The target is a phosphotyrosine protein phosphatase I domain-containing protein from Eubacteriales.

Target sequence: MGPGLVRGKGVSMVLFVDINDICRAPLAAALYQRACGKPAYSAGVYADEGAALCKAVCPPLIGAHRSRQLSAAMLEKADDVWCVTAAIARHLAEEHPQQAHKIHAMADIEDPFGMGNEAYARCADEIRAQVEELP

Starting nanobody, numbered sequentially along the chain: QLQLVETGGGLVKPGGSLRLSCVVSGFRIEFRWMAWVRQAPGKELEWVSSILSLEGKIYYEDSVKGRFTISTDNAKNTLYLQMSSLKPEDTAVYYCAREEPGFSEYDYWGQGTQVTVSS

The structures and outcomes here are computed predictions, plausible estimates that have not been measured.

Trial 1 makes the substitution S104->M in the binder's CDR3, where the serine only grazes target F113. The variant ranks lower than the starting design, which remains the baseline. It cannot be placed on the target with confidence, so no contacts are available to explain the drop.

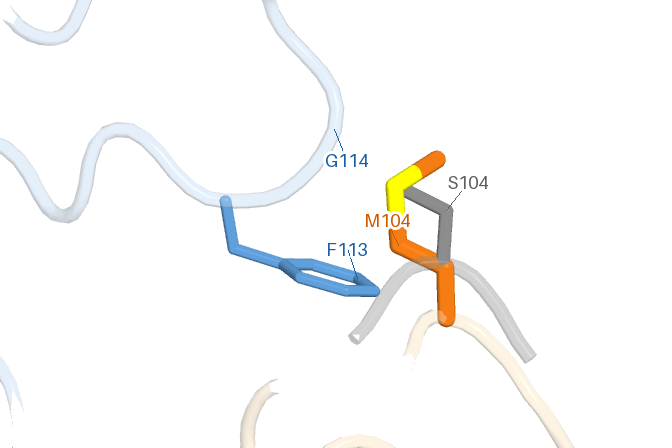
S104->M beside target F113 and G114, with the old side chain gray, the new one orange and target residues blue. Throughout, dashed lines are the polar contacts of just the one model drawn; the text counts only contacts that most of the models share.

Trial 2 tests E100->Y, at another CDR3 position in marginal contact with target F113. The prediction is essentially level, and the baseline stays. The tyrosine is just as peripheral as the glutamate. Elsewhere, binder Y106 meets F113 while binder E99 comes near the like-charged target D111, changes that may cancel out.

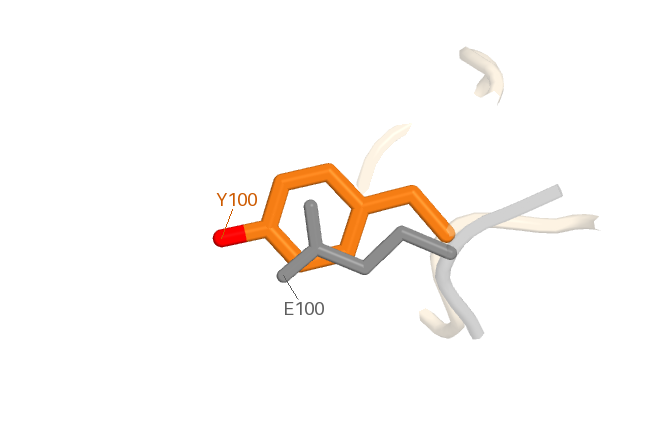
E100->Y, with no target residue close enough to be drawn.

In trial 3, Y59->P replaces a CDR2 tyrosine that hydrogen-bonds to target E110 and rests against M115. This design underperforms in silico and has no reliable binding mode. Proline offers neither the aromatic surface nor the hydroxyl, and it may also distort the backbone.

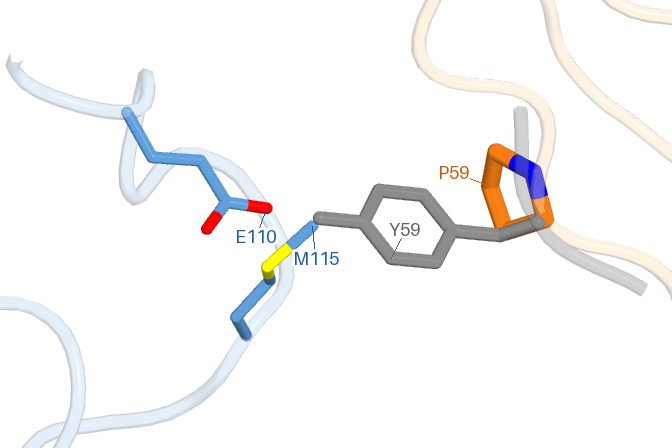
Y59->P with target E110 and M115.

Trial 4 combines F27->K + W33->L in CDR1. F27 lightly brushes target Y46, whereas W33 hydrogen-bonds to target D111 and lies against both D111 and F113. The pair comes out far behind in the prediction, with its placement uncertain. Losing the tryptophan's broad ring and hydrogen-bond donor is the likelier cause, though F27->K may contribute.

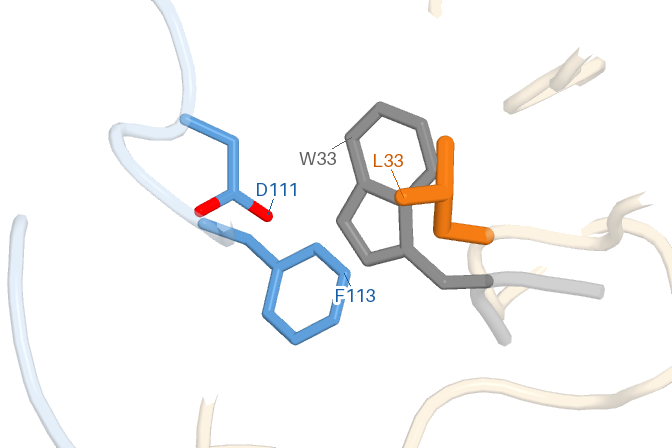
W33->L with target D111 and F113.

Trial 5 pairs K57->Q + E99->V. In CDR2, K57 scarcely reaches target E110, and in CDR3, E99 leans on target F113. The variant ranks higher and becomes the baseline. Q57 sits against E110 and D111 and hydrogen-bonds to the D111 backbone, while V99 keeps the F113 contact. Binder F31, L52 and E55 gain contacts with target I19, D111 and T85 respectively, although Y59 loses its bond to E110 and binder P101 loosens from target N20. The new backbone bond could help, as could removing a negative charge near an acidic loop, but the trial cannot separate them.

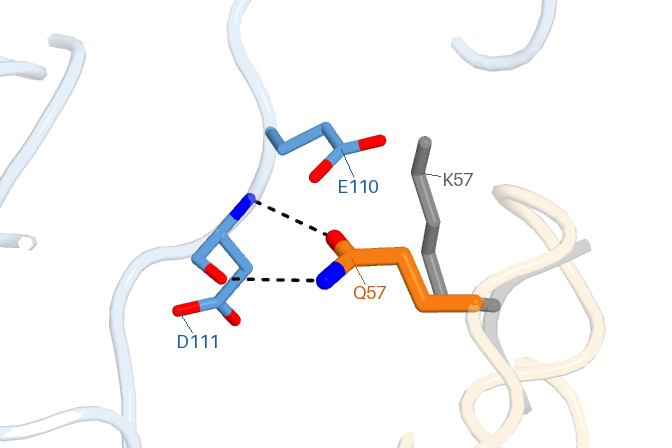
K57->Q with target E110 and D111.

Trial 6 makes F103->T + S104->P, at two CDR3 positions that only skim target F113 in this baseline. The ranking hardly moves, and the pair is not kept. Both new residues stay at the margin of F113.

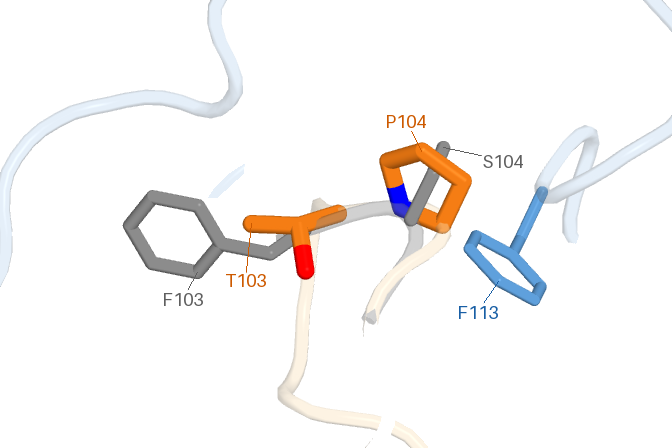
F103->T + S104->P with target F113.

Trial 7 applies F103->T alone, replacing the same loosely engaged ring. It comes out ahead in the prediction and is carried forward. T103 still makes little contact, so any benefit is probably indirect: binder L54 settles against target H91 and Y59 regains its bond to E110, while F31 loses I19. Comparison with trial 6 suggests that the proline offset this gain. A neutral pair can hide opposing effects.

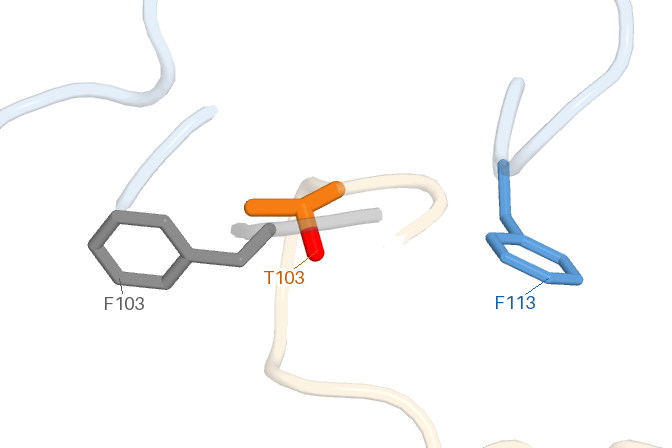
F103->T with target F113.

Trial 8 introduces V99->R, where the valine by now has no consistent contact with the target. Arginine outperforms it in silico and joins the baseline. R99 hydrogen-bonds to the backbone of target F113 and lies against G114. Binder F31 also recovers I19, while E55 fits less closely against T85. A long side chain with hydrogen-bond donors at its tip plausibly reaches a backbone carbonyl that valine and glutamate cannot use.

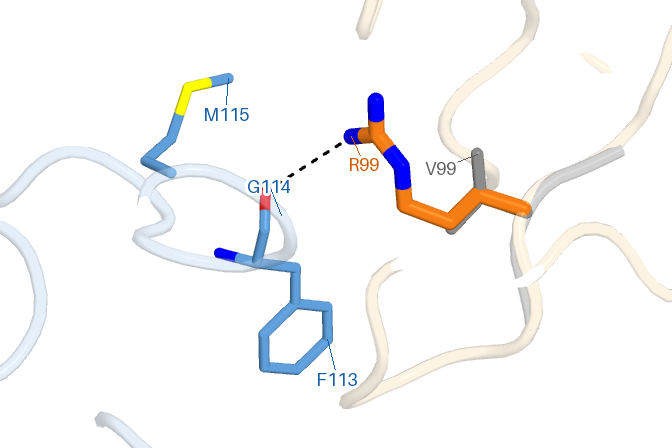
V99->R with target F113, G114 and M115.

Trial 9 tests Y59->W + P101->L. Y59 bonds to target E110 and contacts M115, while P101 in CDR3 lightly touches target N20, I22 and F113. The design ranks far lower. W59 keeps M115 but loses the hydrogen bond, and L101 presses against N20 and I22. Binder R99 gains side-chain contact with F113, but R32 loses its hold on target Y46, and E55 its bond to T85. The added bulk at either site may shift the binder away from established contacts.

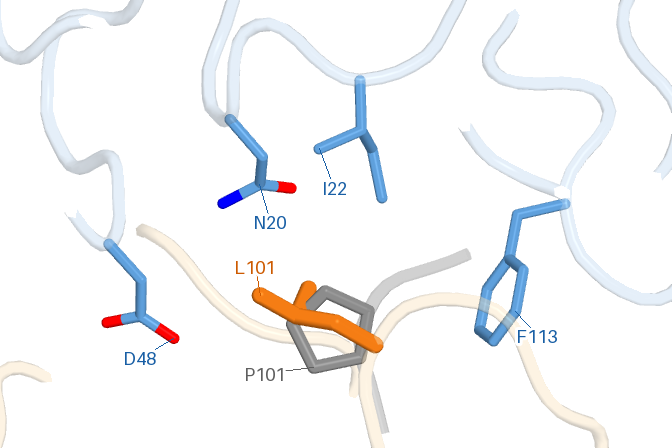
P101->L with target N20, I22, D48 and F113.

In trial 10, L52->H + R99->K changes a CDR2 leucine lying against target I19 and D111, along with the arginine bonded to the F113 backbone. The result falls far behind in the prediction. H52 retains only I19, and K99 touches F113 without the hydrogen bond or the G114 contact. Binder F31, W33 and E55 also lose contacts. Lysine keeps the charge but apparently not arginine's bonding geometry, and the more polar histidine may share the blame.

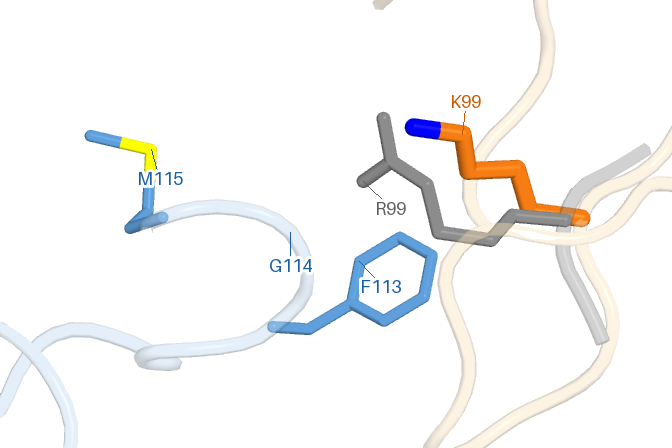
R99->K with target F113, G114 and M115.

Trial 11 makes L54->R + S104->R. L54 in CDR2 contacts target I19 and H91, and S104 now just brushes target G114. The variant ranks higher, and both substitutions enter the baseline. R54 keeps only H91. R104 hydrogen-bonds to the backbones of target P112, M115 and G116 and lies along F113, M115, G116 and Y120. Contact with G114 passes from binder R99 to W33 and Y59. Arginine suits a loop with exposed carbonyls, so R104 looks like the main contributor, although neither substitution is tested alone.

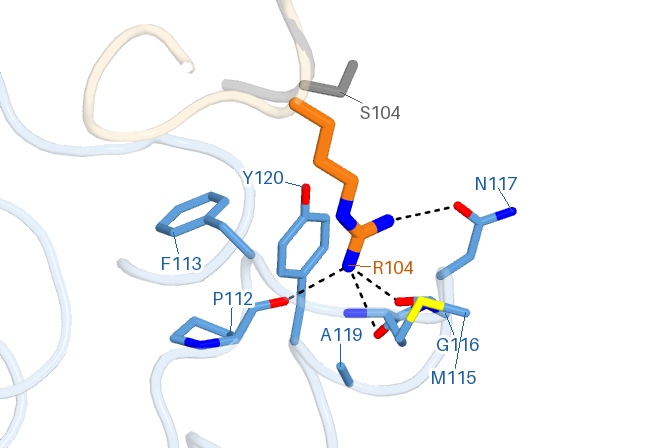
S104->R with target P112, F113, M115, G116, N117, A119 and Y120.

Trial 12 tests R32->V in CDR1. This arginine hydrogen-bonds to target N20 and the Y46 backbone, rests on Y46 and forms a salt bridge with D48. The variant underperforms by a wide margin in silico, and its position on the target is unresolved. A short, nonpolar valine can supply none of those polar interactions, which probably explains the loss.

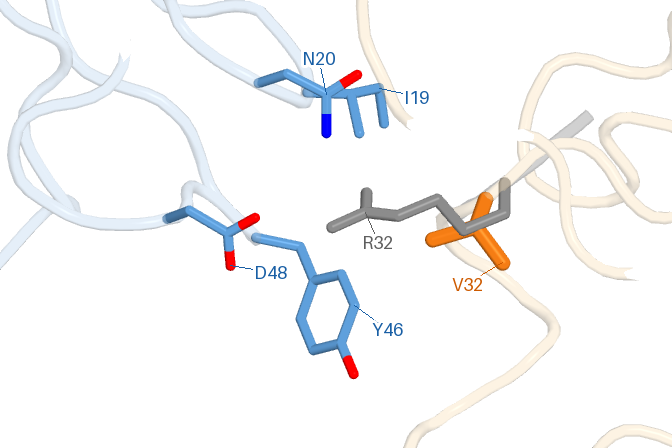
R32->V with target I19, N20, Y46 and D48.

Trial 13, Y59->F, removes the hydroxyl from a ring that now lies against target G114 and M115. It comes out behind in the prediction. F59 keeps both contacts, but binder R104 loses those with target F113 and Y120. Since Y59 has no bond to E110 in this baseline, its own contacts do not explain the result; the hydroxyl may help position its neighbours.

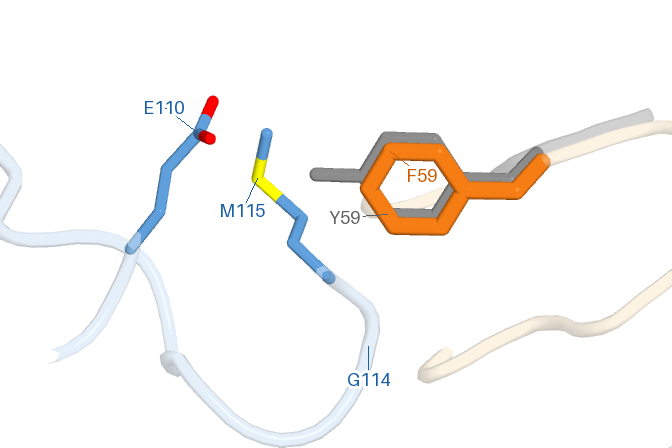
Y59->F with target E110, G114 and M115.

Trial 14 combines L52->F + G102->S. L52 sits against target I19 and D111, and G102 in CDR3 passes close to target I22, C54 and F113. The pair ranks far lower and yields no trustworthy arrangement of the complex. Phenylalanine may fit poorly in the leucine's space, or serine may restrict a turn that needs glycine's flexibility.

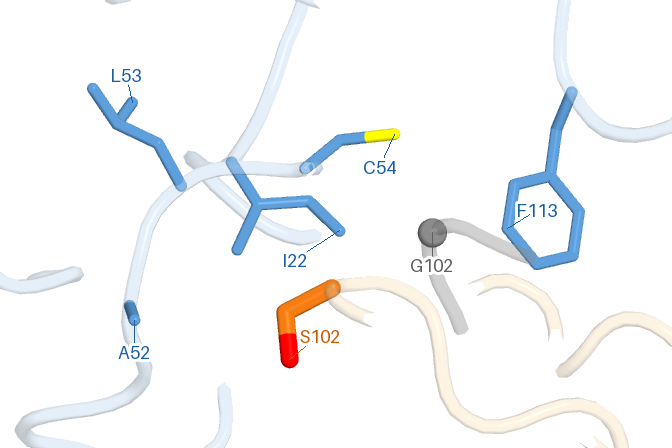
G102->S with target I22, A52, L53, C54 and F113.

Trial 15 makes R28->E + Y59->E. R28 in CDR1 lies against target Y46 and bonds to it through its own backbone, while Y59 covers target G114 and M115. The design comes out far behind in the prediction, with no dependable placement. Both substitutions remove contact surface and add negative charge facing an already acidic site, so either could be responsible.

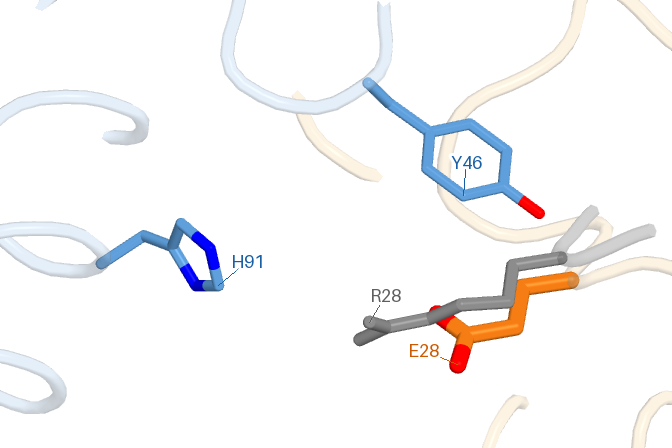
R28->E with target Y46 and H91.

The best design overall is the one from trial 11, carrying L54->R + K57->Q + E99->R + F103->T + S104->R relative to the start. It ranks far higher than the starting nanobody, and its interface is predicted with confidence.

Final sequence: QLQLVETGGGLVKPGGSLRLSCVVSGFRIEFRWMAWVRQAPGKELEWVSSILSREGQIYYEDSVKGRFTISTDNAKNTLYLQMSSLKPEDTAVYYCARREPGTREYDYWGQGTQVTVSS

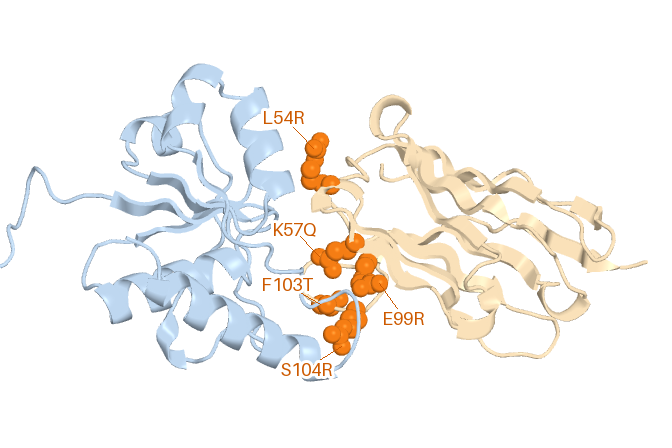
The whole final complex, with the target pale blue, the binder pale orange and side chains that differ from the start as orange spheres.

The predictions favor a binder that offers hydrogen bonds to the backbone of the target loop from E110 to G116. Glutamine at binder position 57 and arginines at 99 and 104 provide them, while W33 and Y59 lay aromatic rings against the same loop and W33 also bonds to D111. Tyrosine is preferred at 59, even over phenylalanine.

Across the site, the modelled interface relies on binder R32 to engage target N20, Y46 and D48, with R28 and F31 also against Y46. The binder's hydrophobic F31 and L52 cover target I19, its R54 meets H91, and its E55 pairs with R24 and bonds to T85. At the peripheral position 103, threonine is favored over phenylalanine.

The predictions argue against replacing R32 with a small nonpolar residue or putting proline at 59. With less certainty, because these substitutions come in pairs, they also disfavor shrinking W33, placing rings at 52, using lysine at 99, enlarging P101 or G102, and introducing acids at 28 or 59.